# Reworking a Nanobody Loop Against a PqqD Family Protein

The target is a PqqD family protein from Lachnospiraceae, possibly one domain of a longer chain. PqqD proteins are best known for holding a precursor peptide while enzymes modify it.

Target sequence: MSKYLNSDGYQREKKKYRIKPGYILREIAGEYVIVPVGAESKSPLENTVMAPNGSAVFIWKHFEEPSTLEDVVVQGMLEYDVTEDRMRRSVENFVTDALNYKILEEVE

The binder is a nanobody, a single antibody domain of 121 residues.

Starting design: QVQLQESGGGLEQPGGSLRLSCATSGVSVSLLDMGWYRQAPGKQRELVATFLRSGSTDYADFVEGRFTISRDNAKNTVYLQMNGLRPEDTAVYYCHAKLYGKYDSFVTPYWGQGTQVTVSS

Residues are numbered sequentially along each chain shown. Everything here is computed: a model predicts both the structures and how well each variant binds, and nothing has been measured in a laboratory.

## The site and the starting loop

The site combines strand residues (I34, T48, M50, A51, P52), the loop residue N53, and helical residues including W60, N93, F94, D97 and Y101. It therefore offers an oily surface, exposed backbone and a negative charge at D97.

The binder meets it with its third variable loop, CDR3. Binder F106 sits among target I34, M50, P52, W60, F94 and neighbors. Binder V107 pairs backbone to backbone with A51, and S105 does the same with N53. Binder S105 and Y103 also engage D97. Each variant below is compared with the current lead, the best-scoring design so far.

## Variant 1: L99H and F106S

What happens when the loop's central aromatic becomes a small polar residue, while L99 becomes histidine? In the lead, F106 lies against a broad oily patch, including target M50, W60 and F94. L99 has no steady target contact.

Result: the variant scores below the lead, which stays unchanged. The model finds no reliable placement, so new contacts cannot be read. Serine is probably too small and polar to replace F106's oily contacts, though the two substitutions are not separated.

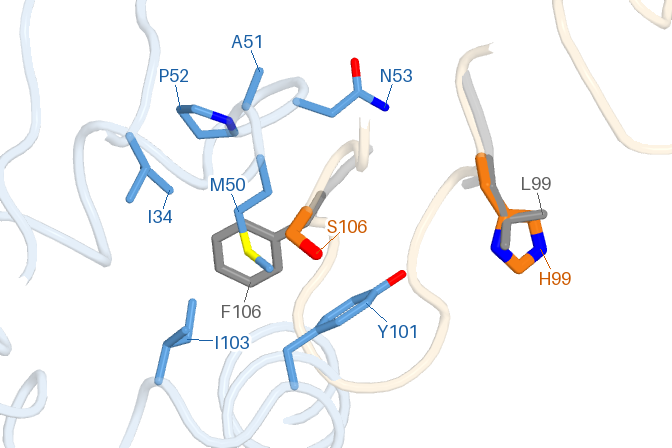
F106S and L99H laid onto the earlier design's pose, near target I34, M50, P52 and Y101; old side chains are gray, new ones orange and target residues blue. Dashes in these pictures mark polar contacts in a single prediction; a bond that most other predictions lack is treated as absent in the text.

## Variant 2: D104E and T108I

Can a longer acid and an oilier neighbor suit this loop? D104 uses its backbone to hydrogen-bond target N53, while T108 makes only marginal contact with V49, M50 and Y101.

Result: it scores above the lead, and both substitutions carry forward. The backbone of E104 now reaches D97 as well as N53, and I108 packs against Y101, although F106 gives up its own contact there. The larger, oilier isoleucine plausibly helps, but the pair was tested together.

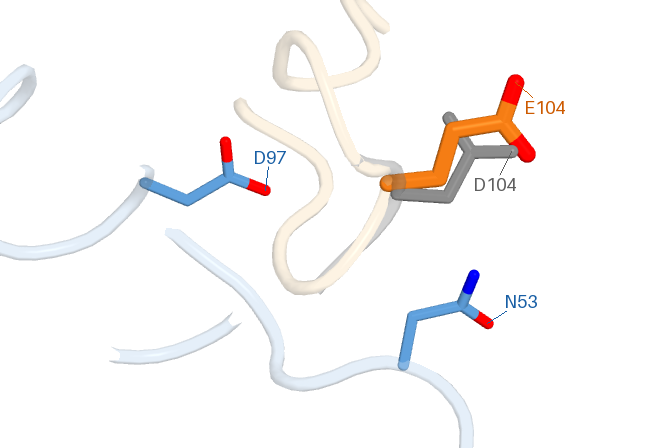
D104E beside target N53 and D97.

## Variant 3: Y100L and S105G

Does the loop need the aromatic ring at 100 and the hydroxyl at 105? Y100 only grazes target N53 and Y101. S105 is busier, with backbone bonds to N53 and D97 and a side-chain hydrogen bond to D97.

Result: it scores far below the lead, which stands. No dependable pose emerges. Glycine has no side chain to bond D97, a likely part of the cost, but Y100L may contribute too.

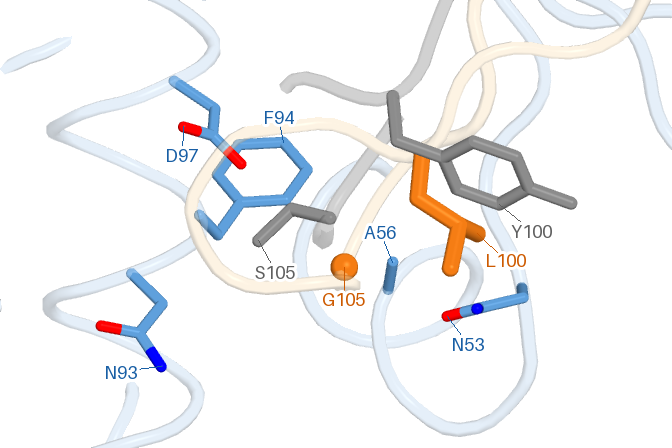
S105G and Y100L near target N53, F94 and D97.

## Variant 4: Y103F and F106L

How much depends on one hydroxyl and one ring? Y103 packs on target N93, T96 and D97, and its backbone bonds D97. F106 still fills the oily patch.

Result: it scores below the lead, so neither substitution is kept. The predicted placement is too uncertain to interpret. Leucine is oily but smaller than phenylalanine and not aromatic, so it may fill the patch less well; the share due to Y103F is unknown.

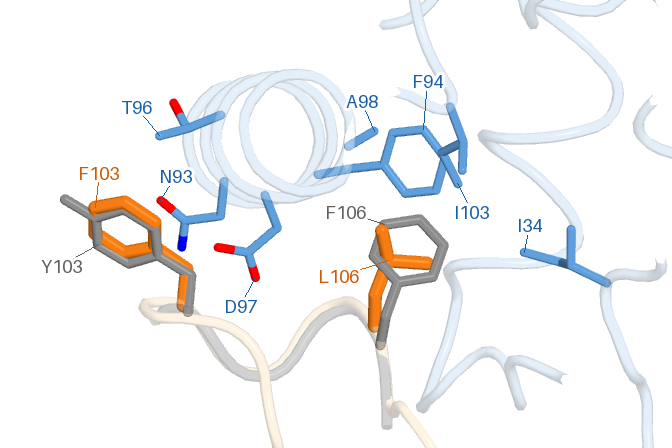
F106L and Y103F near target I34, F94, D97 and I103.

## Variant 5: Y100N

What does Y100 contribute by itself? Its contacts with target N53 and Y101 are marginal, and asparagine offers a smaller, polar side chain.

Result: this single substitution scores below the lead, which is retained. The model no longer settles on a binding pose. Such slight contacts do not explain the drop.

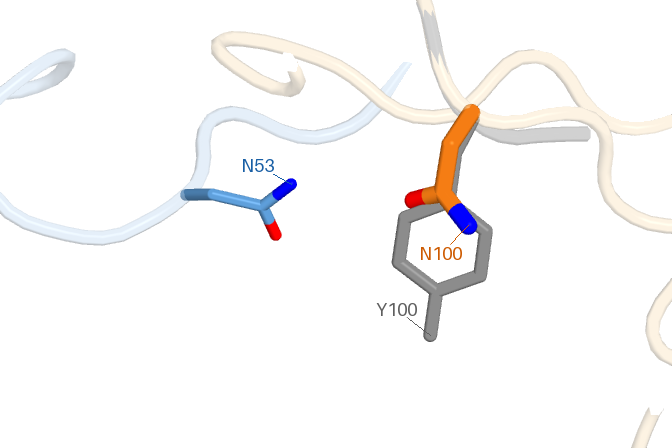
Y100N beside target N53.

## Variant 6: Y103G and I108T

Can the loop manage without a side chain at 103, and with threonine back at 108? Y103 packs along target N93, T96 and D97, while I108 packs on Y101.

Result: it scores below the lead, and both positions keep their residues. No trustworthy contacts can be listed. Both substitutions remove bulk that touches the target, which may be why, but their effects cannot be divided.

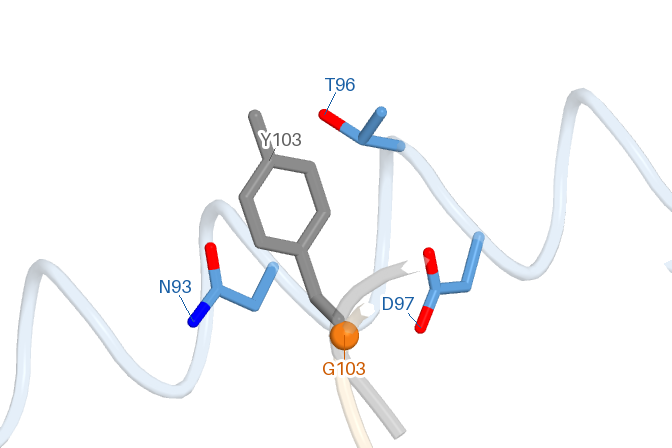
Y103G near target N93, T96 and D97.

## Variant 7: Y100S and Y103T

Will two small hydroxyl-bearing residues stand in for two tyrosines? Y100 barely meets target N53 and Y101; Y103 covers N93, T96 and D97.

Result: it scores below the lead, and both tyrosines remain. The pose is again unresolved. Serine and threonine keep a hydroxyl but lose the aromatic ring, so lost size is a reasonable suspect.

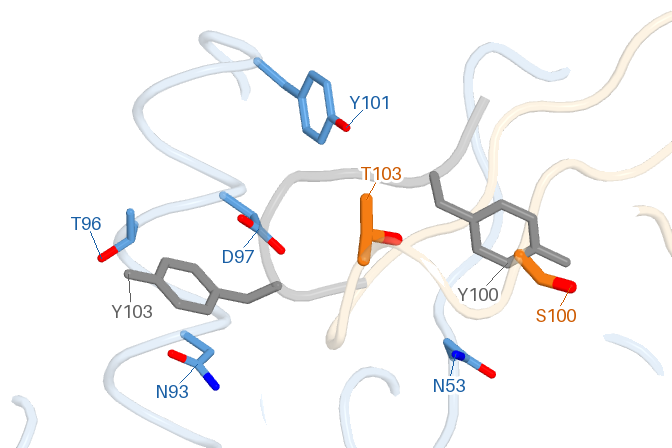
Y103T and Y100S near target N53, N93, D97 and Y101.

## Variant 8: P109K

What does a positive charge do at the strand-facing end of the loop? P109 packs on target T48 and V49, and E31 carries a negative charge nearby.

Result: it scores above the lead, and K109 carries forward. K109 forms a salt bridge with E31 and a backbone-to-backbone bond with V49. Elsewhere, G101 and S105 gain hydrogen bonds and F106 regains Y101, while binder R45 loses its salt bridge with E46. Opposite charges offer a simple likely reason, and here the substitution stands alone.

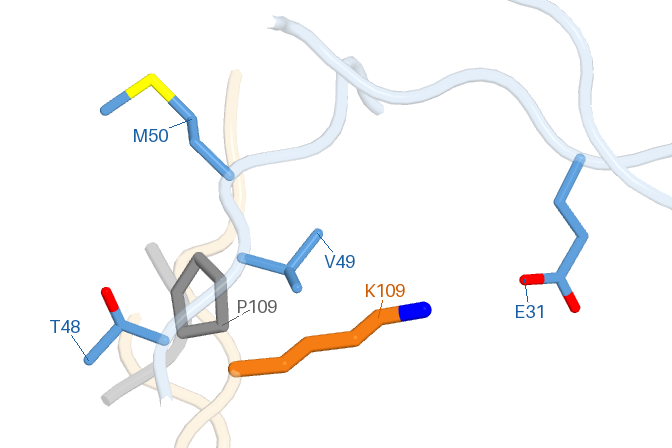
P109K near target E31, T48, V49 and M50.

## Variant 9: G101T and Y110V

Can a small side chain at 101 find work, and can 110 shed its ring? G101 bonds target Y101 through its backbone only. Y110 packs on T48.

Result: it scores far above the lead, and both substitutions carry forward. T101 hydrogen-bonds D97 and packs on D97 and Y101, while V110 only skims N47 and T48. S105 gains a bond to the backbone of N93, and F106 trades Y101 for A51. The new polar contact at D97 probably helps, but Y110V's share is unresolved.

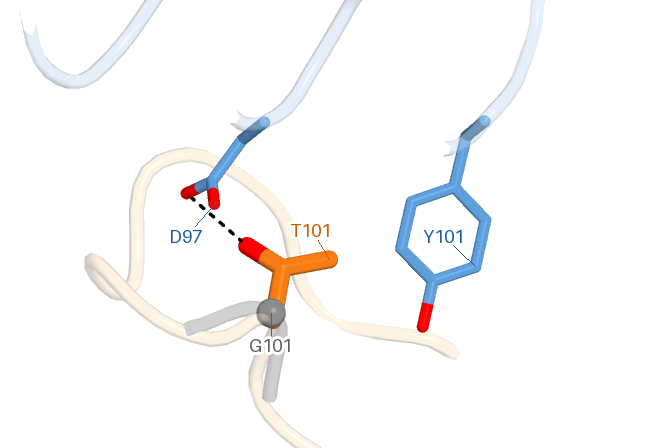
G101T beside target D97 and Y101.

## Variant 10: Y103R and S105H

Would more positive or bulkier side chains suit the surroundings of D97? Y103 packs on target N93, T96 and D97. The side chain of S105 bonds D97 and the backbones of N93 and F94.

Result: it scores far below the lead, which stays. R103 keeps Y103's listed contacts. H105 turns toward A56 and S90, losing the side-chain bonds to D97, N93 and F94. Histidine's greater size may disturb this compact polar spot, but R103 is not cleared of blame.

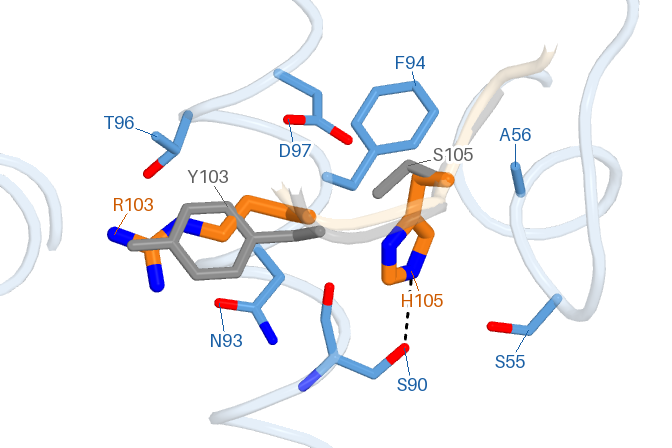
S105H and Y103R near target A56, S90, N93, F94 and D97.

## Variant 11: Y100P and F106M

Can flexible, oily methionine replace the ring at 106, with proline at 100? F106 spans target I34, M50, A51, P52, W60, F94, D97 and A98, whereas Y100 grazes N53.

Result: it scores below the lead, so both substitutions are dropped. M106 gains I103 but loses I34, W60 and F94. P100 has no steady contact, and S105 loses its bonds to the backbones of N93 and F94. Methionine lacks the aromatic ring, which may weaken the fit; Y100P remains a second possible cause.

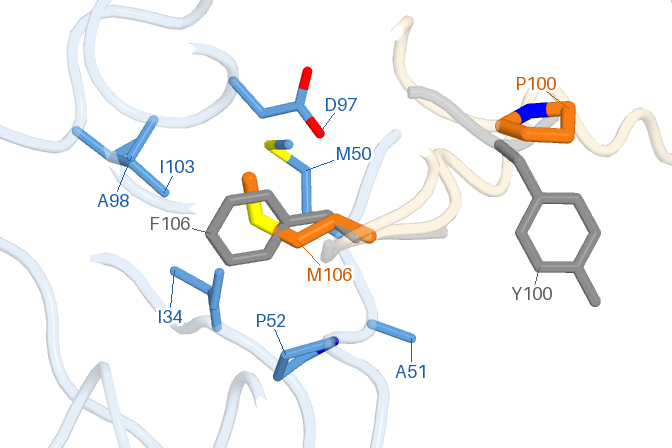
F106M and Y100P near target I34, M50, P52 and I103.

## Variant 12: Y103G and S105D

What if 105 becomes acidic while 103 loses its side chain? S105 bonds target D97, and Y103 packs beside it.

Result: it scores far below the lead, which is unchanged. D105 keeps the backbone pairing with N53 but places a negative charge near D97. G103 keeps only its backbone bond to D97. Repulsion between like charges is a likely penalty, alongside the lost packing at 103.

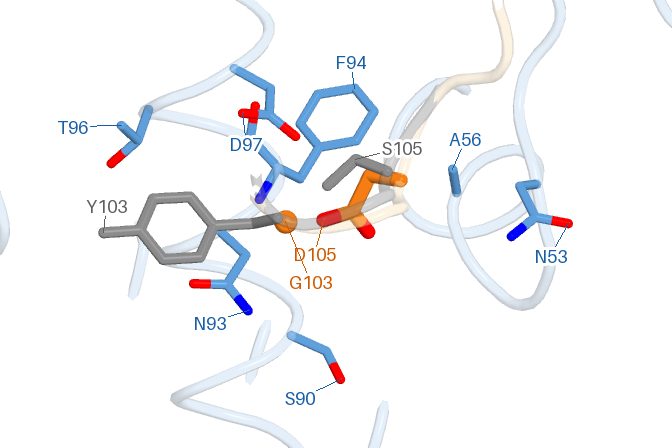
S105D and Y103G near target N53, N93, F94, T96 and D97.

## Variant 13: Y100G

What remains if Y100 loses its side chain altogether? In the lead it makes only a marginal contact with target N53.

Result: this single substitution scores far below the lead, and Y100 stays. G100 has no steady contact, and neighboring T101 loses D97 and Y101, gaining only a backbone bond to N53. The large side chain may help hold the loop in place, an indirect role its own contacts would not show.

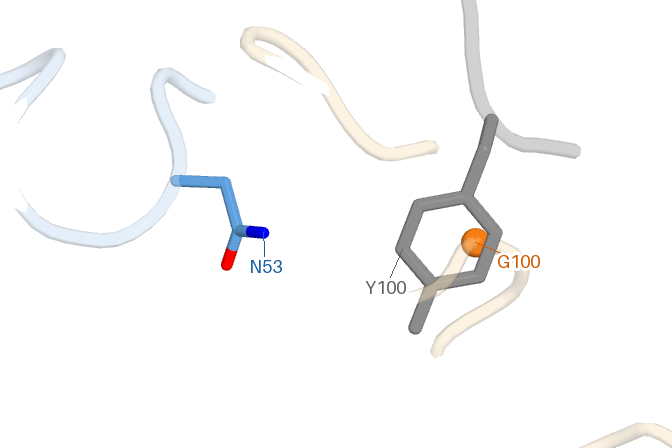
Y100G beside target N53.

## Variant 14: Y103L and S105D

Does acidic 105 fare differently when 103 stays bulky and oily? Y103 packs on target N93, T96 and D97; S105 bonds D97.

Result: it scores far below the lead, so nothing carries forward. L103 preserves all of Y103's listed contacts. D105 again sits near like-charged D97 and loses the side-chain bonds serine made. Charge repulsion remains the plausible reason, though L103 is not tested alone.

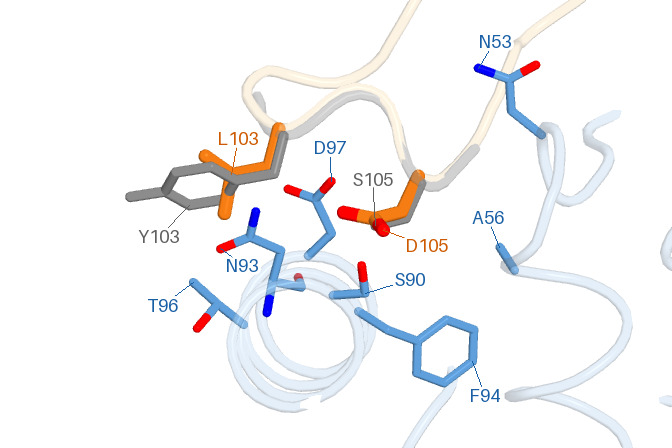
S105D and Y103L near target N53, N93, F94, T96 and D97.

## Variant 15: T101K and F106T

Can lysine exploit the negative charge of D97 while threonine takes over at 106? T101 already hydrogen-bonds target D97 and packs on Y101. F106 covers the oily patch.

Result: it scores far below the lead, which holds. No usable pose appears, so whether K101 reaches D97 is unknown. Threonine's smaller, more polar side chain is a probable weakness against the oily patch.

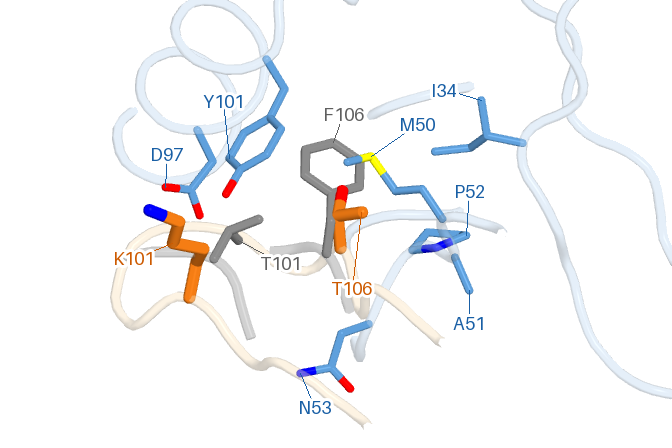
F106T and T101K laid onto the earlier design's pose, near target I34, M50, D97 and Y101.

## Variant 16: Y103F and F106N

How does a polar amide at 106 compare, with only the hydroxyl removed at 103? F106 touches eight target residues, from I34 to A98; Y103 packs on N93, T96 and D97.

Result: it scores far below the lead, and both original residues stay. F103 keeps every listed contact, while N106 retains only M50 and A51. S105 also loses its bonds to the backbones of N93 and F94. Polar asparagine probably suits the oily patch poorly.

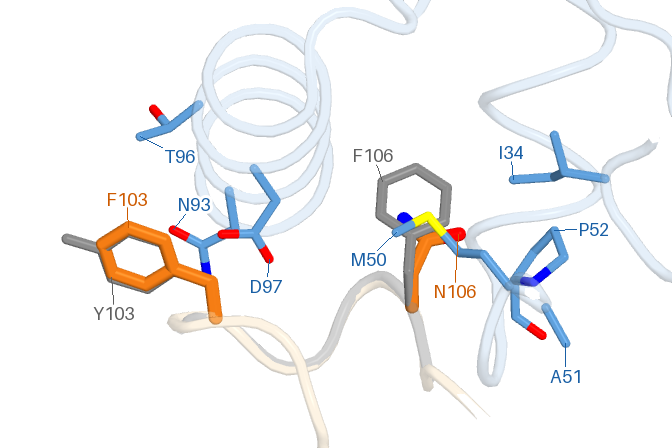
F106N and Y103F near target I34, M50, A51, N93 and D97.

## Variant 17: Y100V and V110I

Does trading a ring for a branched oily residue at 100, and adding a little bulk at 110, help? Y100 grazes target N53, and V110 skims N47 and T48.

Result: it scores below the lead, so neither is adopted. V100 has no steady contact, while I110 touches the same residues as before. F106 and V107 both lose packing on A51. The larger residue at 110 brings no visible gain, and the two effects are not separated.

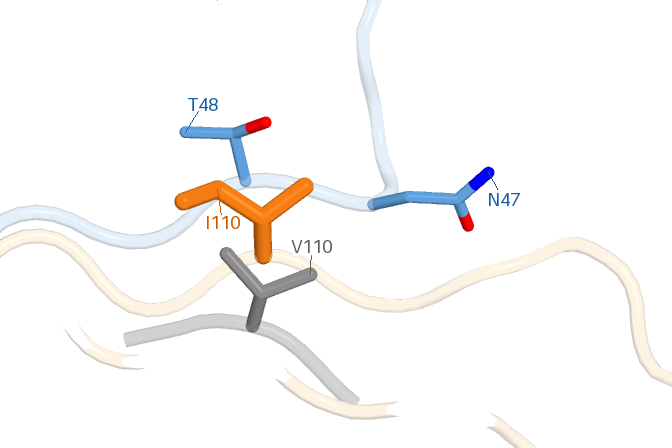
V110I beside target N47 and T48.

## The final design

The best design is the one reached with G101T and Y110V, which also carries D104E, T108I and P109K. It scores far above the start, and its predicted interface is confident.

Final design: QVQLQESGGGLEQPGGSLRLSCATSGVSVSLLDMGWYRQAPGKQRELVATFLRSGSTDYADFVEGRFTISRDNAKNTVYLQMNGLRPEDTAVYYCHAKLYTKYESFVIKVWGQGTQVTVSS

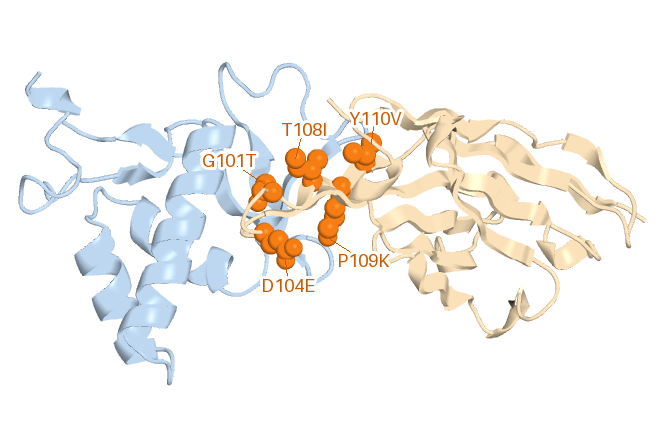
The whole final complex, with the target pale blue, the binder pale orange and the side chains that differ from the start shown as orange spheres.

## What this target wants from a binder

The predictions favor a large aromatic at 106, set against the target's oily patch around I34, M50, W60 and F94. Serine, leucine, methionine, threonine and asparagine all score lower there, though always alongside another substitution.

Near target D97, they favor small hydroxyl-bearing residues: serine at 105 and threonine at 101. Glycine, histidine and aspartate at 105 all accompany lower scores, and an acid facing D97 is best avoided. Threonine's benefit at 101 remains tied to Y110V.

Tyrosine is favored at 100 and 103. At 100, asparagine and glycine each lower the score alone, so a residue with few contacts can still matter. At 103 every replacement scores lower, but none was tested alone, even where the contacts survive.

Toward the strand, lysine at 109 has the clearest support, pairing with target E31. Glutamate at 104 and isoleucine at 108 are favored as a pair. Backbone pairing with target N53, A51 and V49 runs alongside these side chains, so a new substitution should leave that pairing intact.